Engineer: What surface of the target does this binder cover?

Analyst: A patch of helix and loop residues that includes the target's C-terminal tail. The target is a DNA2/NAM7 helicase-like C-terminal domain-containing protein from Bacteroides sp. CAG:633. All structures and binding outcomes here are computed predictions, not measurements.

Engineer: The target sequence is: MNLAEGLEDSEFADILVRRVAFLPSEPEPALQSSKVNHAEARIVARLAVAVYHQYDRTSGFCPLSTLGIITPYRSQIALIRKELAATGIPQLNDVLVDTVERFQGSERDVIIYSFCVNRASQLKFLANMTEENGVLIDRKLNVALTRARRQMFMTGVPQLLGQNPVYADLLDEIQGFL

The starting 66-residue minibinder is: ERVRFSRNFNFDALRKYPGIVIRIPARKGGKRYARRVRLEVKASDSDEEIERKLRAAAERVVRESN

The two are predicted to dock like this:
């Protein structure tokens, strides 16, 4: 996927019709904070624009019900909000961007999740791993998934996320859908 | 298998994109790749009609990959 020149309609169309999709990002450069990821913030903003236009031309876009954005760090929240403002679409400024904990109890038609993992060591902080009925799960990811009424889009660095067995299984399952 | 493929599509979203080109997974020589297929979904299509169209597209990709 060539994100540098914007996404072609066919690429966004295929993503926008999926219940679950994963868009790969790149790690933030080593000299920057590990709690921001500009590549993911740009992906989130571009995808938010695509969701806005799809809903606006059909059933209507409502920032309080159509779209929500989840990410683990307040620095990444601020960066995503900055990128949304730069789109020039005023309704995107009203979209909730928050941590999974602060998002709990809310739901949206579409959720975009930015993992913001730039170092493998961040996986232990991000994940809340537990075992239920002999199956390993991530409670935070599960809460995020339950916020999406219709669609869940995720962006993250696959080679880093894949070091966690639950995320590796998720990525493999999504790839099998493709 | 066939049911599993259609489960990752939002049928309401598909109705918003008539004539969409979707990616359907395929294998050739043991390697995974994605075949692009045009899907003709009408706004009036029922969920059952959309599922049939998705299944037909997936089956065509399997046939053409052999």
């Amino acid at each position: 996927m060539n994100l540098a020149e914007g996404l072609e309609d066919s690429e966004f169309a295929d993503i926008l019709v999926r219940r679950v999709a994963f868009l790969p990002s790149e790690p933030e450069p080593a000299l920057q904070s590990s709690k921001v990821n500009h590549a993911e913030a740009r992906i989130v903003a571009r995808l938010a624009v695509a969701v806005y236009h799809q809903y606006d031309r059909t059933s209507g876009f409502c920032p309080l019900s159509t779209l929500g954005i989840i990410t683990p760090y307040r620095s990444q929240i601020a960066l995503i909000r900055k990128e949304l403002a730069a789109t020039g679409i005023p309704q995107l400024n009203d979209v909730l961007v928050d941590t999974v904990e602060r998002f709990q109890g809310s739901e949206r038609d579409v959720i975009i999740y930015s993992f913001c993992v730039n170092r493998a060591s961040q996986l232990k902080f991000l994940a809340n791993m537990t075992e239920e009925n002999g199956v390993l799960i991530d409670r935070k990811l599960n809460v995020a998934l339950t916020r999406a009424r219709r669609q869940m889009f995720m962006t993250g660095v696959p080679q880093l996320l894949g070091q966690n067995p639950v995320y590796a299984d998720l990525l493999d399952e999504i790839q099998g859908f493709l | 298998e066939r049911v599993r493929f259609s489960r990752n599509f939002n049928f309401d979203a598909l109705r918003k994109y008539p004539g969409i080109v979707i990616r359907i997974p395929a294998r050739k020589g043991g390697k995974r790749y994605a075949r692009r297929v045009r899907l003709e979904v009408k706004a009036s299509d029922s969920d059952e009609e959309i599922e049939r169209k998705l299944r037909a597209a997936a089956e065509r990709v399997v046939r053409e990959s052999n």

Each variant is compared with the best design so far, the reference. What happens with isoleucine in place of Asn8 and tyrosine in place of Phe9, in the loop before the binder's first helix?

Analyst: This variant ranks higher and becomes the reference, so both mutations carry forward. Ile8 keeps the backbone pairing with target Arg19 and the contact with Phe177, trading asparagine's side-chain hydrogen bonds for packing against target Arg18. Tyr9 lies against target Val17 and Arg18, as phenylalanine does. Binder Phe5 and Ile24 also reach Phe177, so added nonpolar contact may outweigh the lost hydrogen bonds.

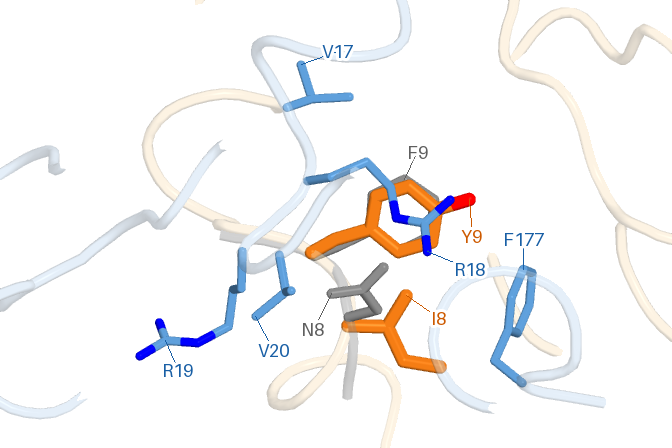
Isoleucine in place of Asn8 and tyrosine in place of Phe9, with old side chains gray, new ones orange, and target Val17 to Val20 and Phe177 blue. In every panel, a dashed line is a polar contact in that particular model; the text counts only contacts that most of the models share.

Engineer: And tyrosine in place of Lys16 with arginine in place of Tyr17, where the first helix ends?

Analyst: The predicted effect is strongly negative. In the reference, Lys16 rests on target Thr58, and Tyr17 on target Leu7 and Gln54. The variant has no reliable placement, so its contacts are unknown. Swapping the order of a charge and a ring may suit neither site.

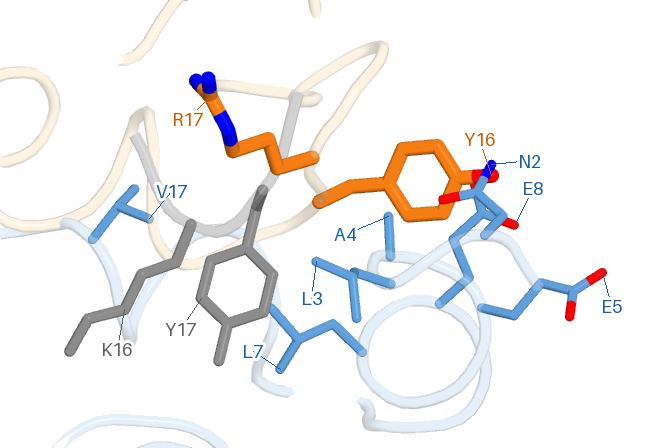
Tyrosine in place of Lys16 and arginine in place of Tyr17, overlaid on the reference pose near target Leu7, Glu8 and Val17.

Engineer: What about methionine in place of Lys16 and leucine in place of Ile22?

Analyst: It ranks far lower, with no dependable bound structure. Methionine removes the polar tip beside target Thr58. Ile22, in the binder's first strand, only grazes target Asp14 and Val17, so any cost there might involve the binder's own fold.

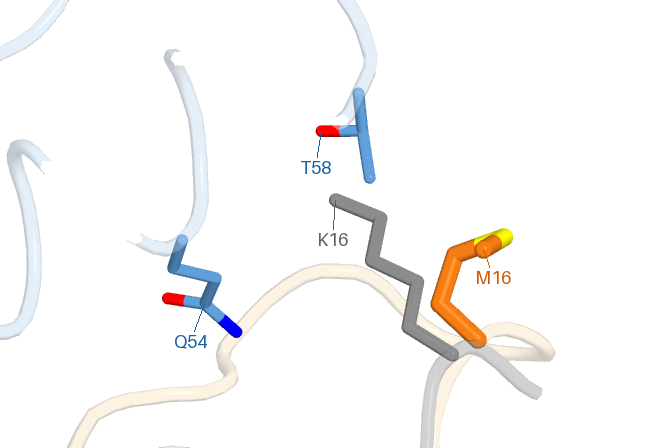
Methionine in place of Lys16, overlaid on the reference pose beside target Gln54 and Thr58.

Engineer: How does tryptophan in place of Tyr9 fare with tyrosine in place of Val21?

Analyst: The pair is predicted to weaken binding greatly. Tyr9 fits against target Val17 and Arg18, while strand residue Val21 hardly reaches target Asp14. Tryptophan may be too bulky, though the variant's placement is too uncertain to show that.

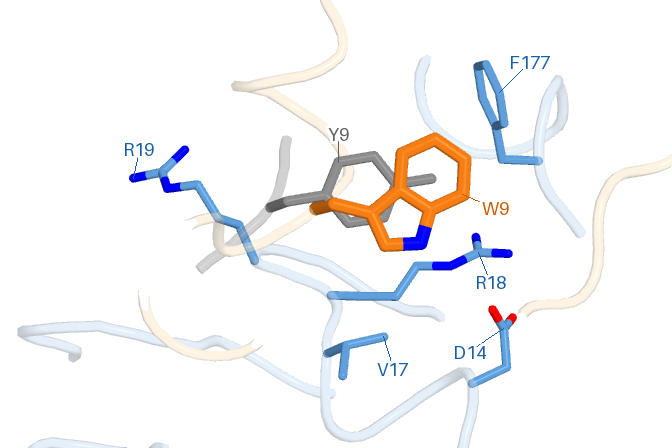
Tryptophan in place of Tyr9, with target Val17, Arg18, Arg19 and Phe177.

Engineer: Within the first helix, what of methionine in place of Leu14 and leucine in place of Lys16?

Analyst: That ranks much lower, and the new contacts are unresolved. Leu14 helps cover target Val17 in the reference. Flexible methionine may cover it less snugly, or leucine may be a poor neighbour for the polar target Thr58.

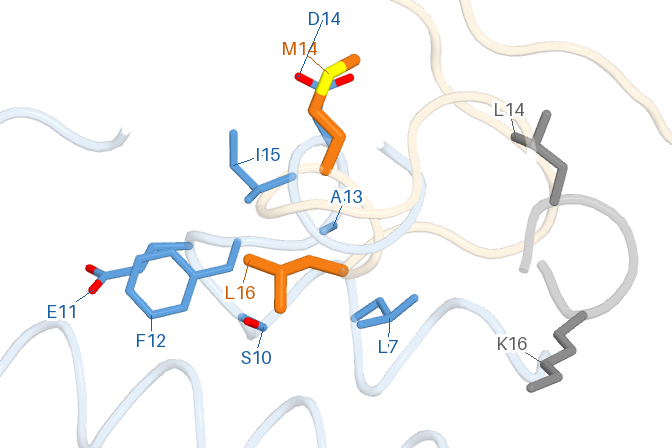
Methionine in place of Leu14 and leucine in place of Lys16, overlaid on the reference pose with target Leu7 and Ser10 to Ile15.

Engineer: Proline in place of Tyr17, with methionine in place of Ile22?

Analyst: A large negative effect is predicted, without a trustworthy pose. Proline removes the ring that meets target Leu7 and Gln54 and restricts the loop's backbone. Methionine gives up isoleucine's strand-favoring branch at the interface's edge. Either could be responsible.

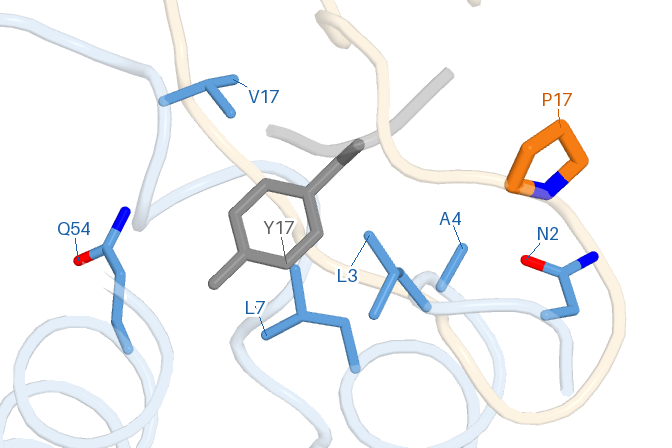
Proline in place of Tyr17, overlaid on the reference pose near target Leu7, Val17 and Gln54.

Engineer: In the first strand, what about phenylalanine in place of Ile22 and histidine in place of Arg23?

Analyst: This variant ranks far lower and cannot be placed reliably. Arg23 lies against target Asp14, making a salt bridge and a backbone hydrogen bond. Histidine is shorter and mostly neutral, so it probably complements that acid poorly, while phenylalanine may crowd its neighbours.

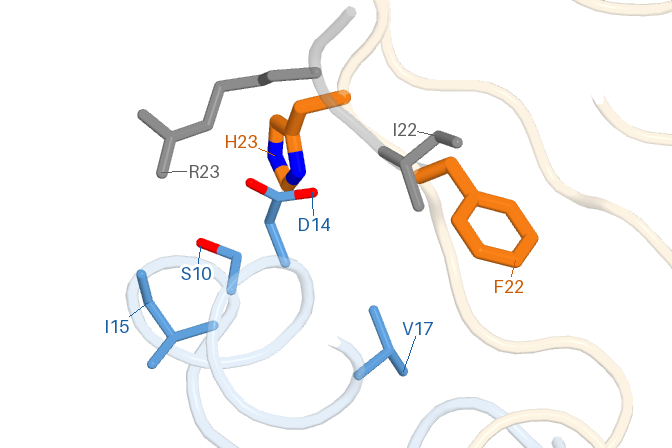
Phenylalanine in place of Ile22 and histidine in place of Arg23, with target Asp14, Ile15 and Val17.

Engineer: What comes of serine in place of Tyr9 and phenylalanine in place of Ala58?

Analyst: They are predicted to weaken binding sharply, leaving the pose uncertain. Serine is probably too small to cover target Val17 and Arg18 as the ring does. Ala58, in the binder's second helix, has no consistent target contact in this reference, but bulk there could disturb the fold.

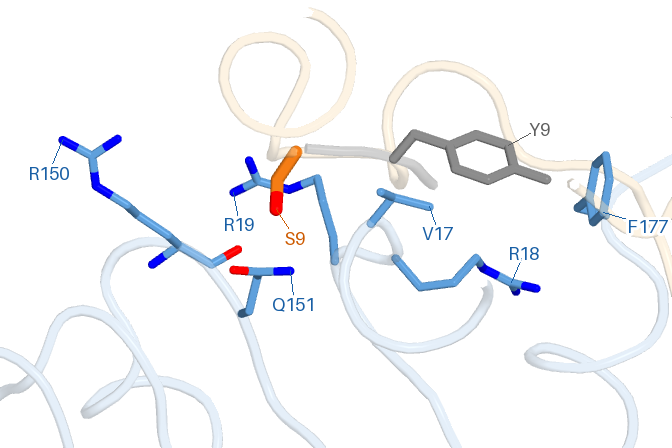
Serine in place of Tyr9, overlaid on the reference pose with target Val17, Arg18 and Arg19.

Engineer: And leucine in place of Tyr9, with alanine in place of Ile20?

Analyst: It ranks far lower. Tyr9 and strand residue Ile20 both touch target Val17, and both replacements are smaller. No clear pose emerges, but reduced nonpolar cover for that valine is a plausible cause.

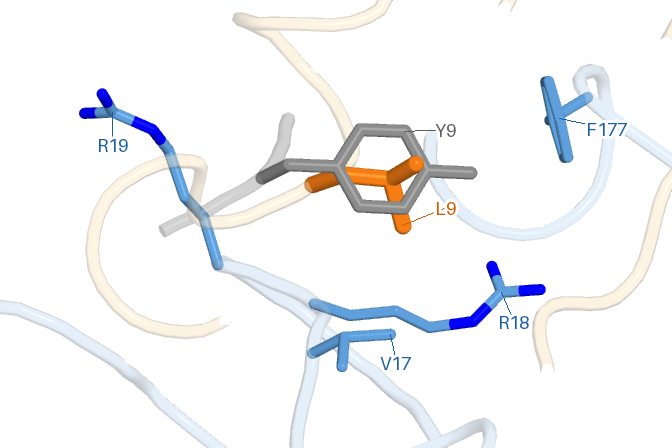
Leucine in place of Tyr9, beside target Val17, Arg18, Arg19 and Phe177.

Engineer: How about alanine in place of Arg7 and phenylalanine in place of Arg23?

Analyst: The predicted effect is heavily negative, with no settled pose. Loop residue Arg7 only brushes target Arg19, whereas Arg23 pairs with target Asp14. Phenylalanine cannot supply that charge, making it the likelier cause, though it is not isolated.

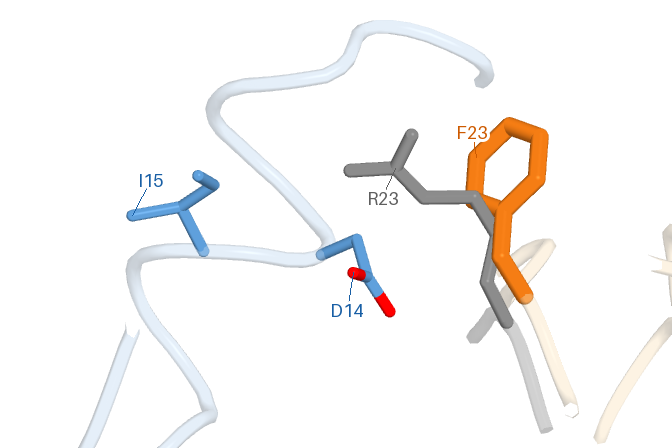
Phenylalanine in place of Arg23, with target Asp14 and Ile15.

Engineer: Histidine in place of Arg23, this time with threonine in place of Arg32?

Analyst: That ranks lower, and its contacts cannot be trusted. Besides the charge facing target Asp14, it removes the long side chain that hydrogen-bonds from the binder's second strand to target Gln175. Threonine may not reach that far.

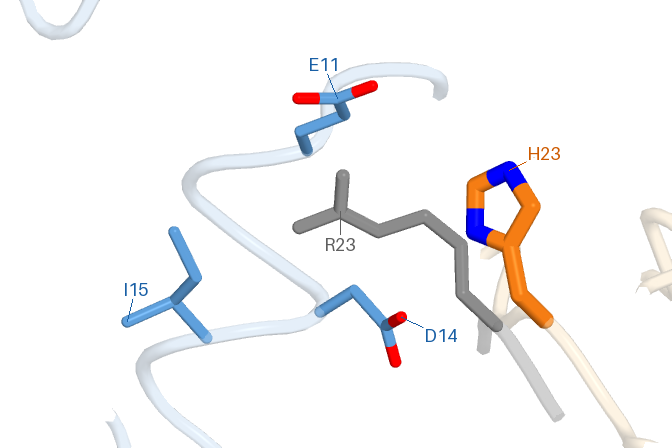
Histidine in place of Arg23, with target Glu11, Asp14 and Ile15.

Engineer: What of tyrosine in place of Arg23 and serine in place of Ala58?

Analyst: Binding is predicted to weaken greatly, and the binder's position is unclear. Tyrosine can donate a hydrogen bond but cannot form a salt bridge with target Asp14. Serine, less helix-friendly than alanine, may add a cost of its own.

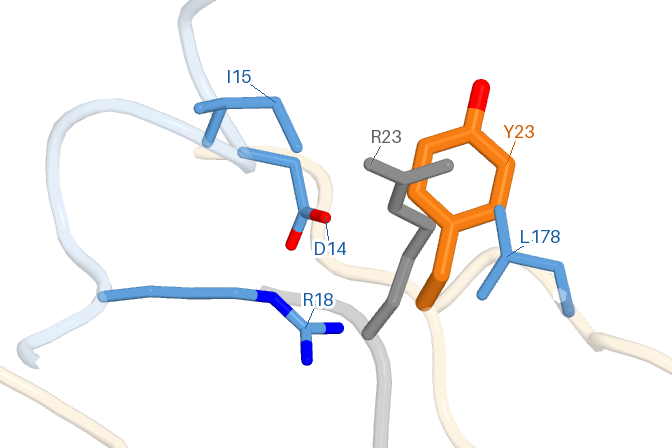
Tyrosine in place of Arg23, with target Asp14, Ile15, Arg18 and Leu178.

Engineer: And aspartate in place of the binder's Ala13, with asparagine in place of Pro25?

Analyst: The variant ranks far lower, with no credible pose. Binder Ala13 sits on target Val17 from the first helix, and Pro25 meets target Gln175 and Phe177 from the first strand. Both mutations put polar groups at largely nonpolar contacts, where shedding water is probably costly.

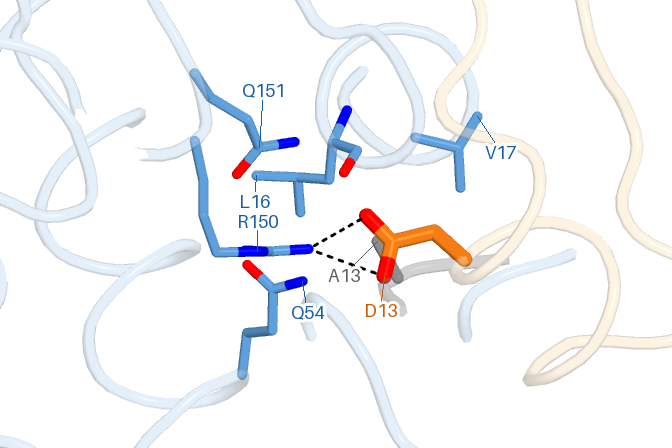
Aspartate in place of binder Ala13, near target Val17, Gln54 and Arg150.

Engineer: What happens with glutamate in place of Phe5 and isoleucine in place of Ala58?

Analyst: The predicted effect is negative. Loop residue Phe5 rests against target Phe177, an aromatic contact that a carboxylate is unlikely to replace. Isoleucine adds bulk to the second helix, and without a reliable pose neither explanation can be checked.

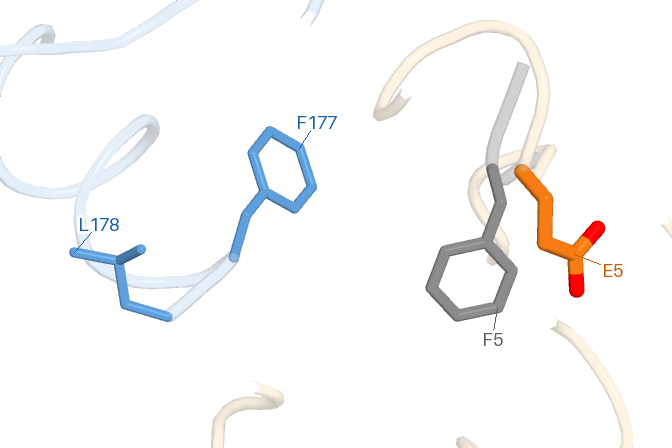
Glutamate in place of Phe5, beside target Phe177 and Leu178.

Engineer: Phenylalanine in place of Ile22, together with glutamate in place of Arg23?

Analyst: It ranks much lower and has no well-defined placement. Glutamate puts an acid where arginine pairs with target Asp14, so repulsion is plausible. The larger ring at binder position 22 may contribute too.

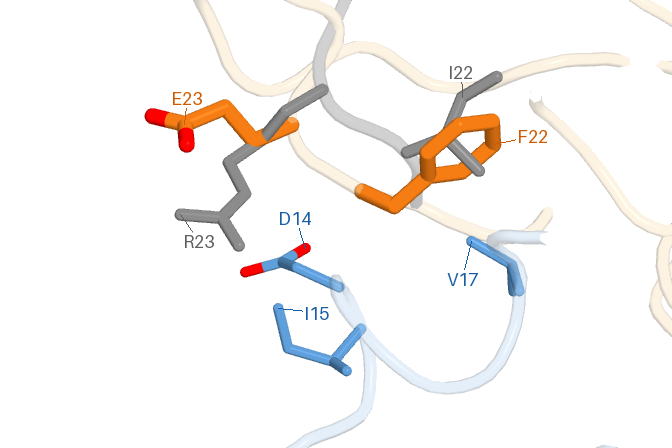
Phenylalanine in place of Ile22 and glutamate in place of Arg23, with target Asp14, Ile15 and Val17.

Engineer: How about glutamine in place of Lys16 and lysine in place of Arg23?

Analyst: This pair is predicted to strengthen binding greatly, and both mutations carry into the new reference. Gln16 keeps the contact with target Thr58. Lys23 stays positive but loses the salt bridge and backbone hydrogen bond to target Asp14, only skimming that residue and Phe177. Binder Tyr9 gains a backbone hydrogen bond to target Arg19. The loop may seat better, but the contacts do not explain so large a gain, and neither mutation can be credited alone.

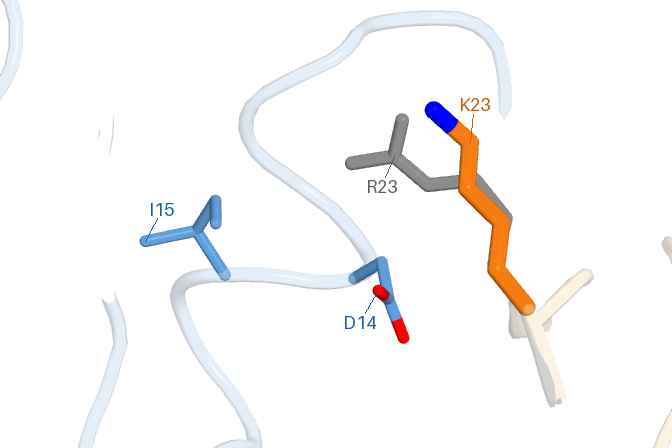
Lysine in place of Arg23, with target Asp14 and Ile15.

Engineer: What about histidine in place of Asn10 and methionine in place of Gln16?

Analyst: That ranks far lower than the new reference, with an uncertain pose. Asn10, just before the first helix, pairs its backbone with target Val17 and hydrogen-bonds to target Gln151. Histidine may not match that geometry, and methionine removes the polar tip beside target Thr58.

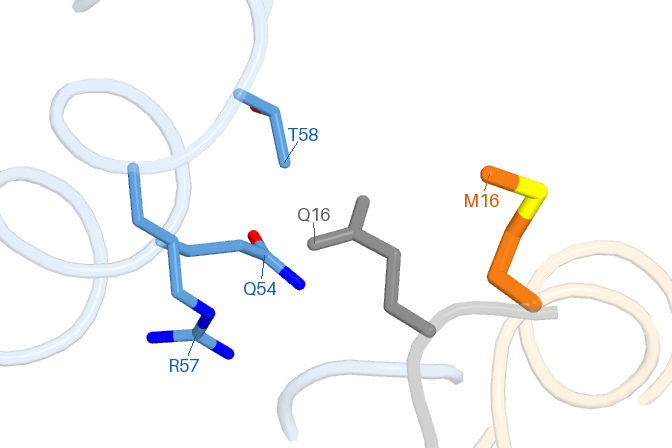
Methionine in place of Gln16, overlaid on the reference pose with target Gln54, Arg57 and Thr58.

Engineer: And arginine in place of the binder's Ala13, with glycine in place of Pro25?

Analyst: The predicted effect is strongly negative, and the binder shifts. Arg13 still touches target Val17, reaches Gln54 and hydrogen-bonds to Tyr55, but lies near the like charge of target Arg150. Gly25 trades proline's contacts with target Gly176 and Phe177 for backbone pairing with Leu178. Despite new contacts elsewhere, binder Ser6 and Tyr9 lose their hydrogen bonds to target Arg19, and Asn10 loses its bond to target Gln151. Repulsion and a displaced loop may outweigh the additions.

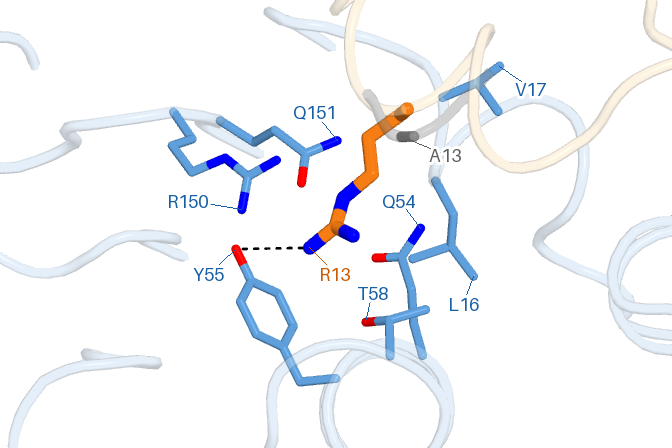
Arginine in place of binder Ala13, with target Val17, Gln54, Tyr55 and Arg150.

Engineer: Which design comes out best overall?

Analyst: The one carrying Ile8, Tyr9, Gln16 and Lys23. It ranks far higher than the start, and its interface is predicted with confidence.

Its sequence is: ERVRFSRIYNFDALRQYPGIVIKIPARKGGKRYARRVRLEVKASDSDEEIERKLRAAAERVVRESN

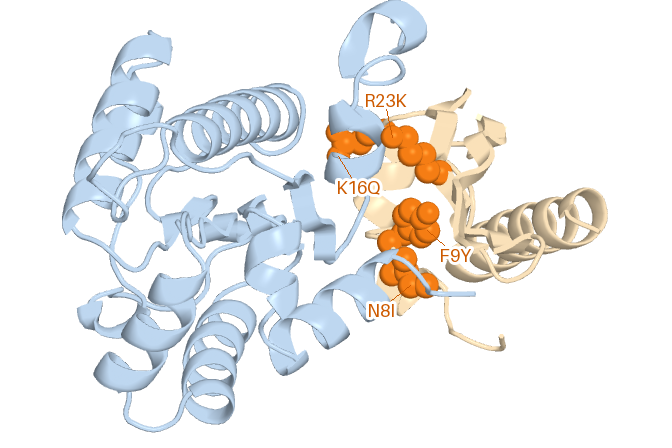
The whole final complex, with the target pale blue, the binder pale orange, and side chains that differ from the start as orange spheres.

Engineer: So what does this target want from a binder?

Analyst: The predictions favor nonpolar cover for two areas. Target Val17 is surrounded by binder Tyr9, Ala13, Leu14, Tyr17 and Ile20, with a single aromatic ring apparently suiting position 9 and a small side chain position 13. On the target's tail, Phe177 meets binder Phe5, Ile8, Ile24 and Pro25, while Leu178 meets Phe5 and Ala58.

They also favor a binder loop whose backbone hydrogen-bonds to target Arg19 and Val17, with polar partners around it. Binder Asn10 bonds to target Gln151, Tyr17 to target Gln54 and Arg57, and Arg32 forms a salt bridge with target Asp172. A flexible polar side chain seems best at binder position 16 and a positive one at 23, though the salt bridge to target Asp14 is dispensable.

The predictions disfavor hydrophobic or aromatic residues at binder position 16, aromatic or acidic ones at 23, charge at 5 or 13, and loss of the rings at 9, 17 or 25. Every variant that alters Ile22 or Ala58 also ranks lower. Because all the mutations come in pairs, each single-position preference remains an inference.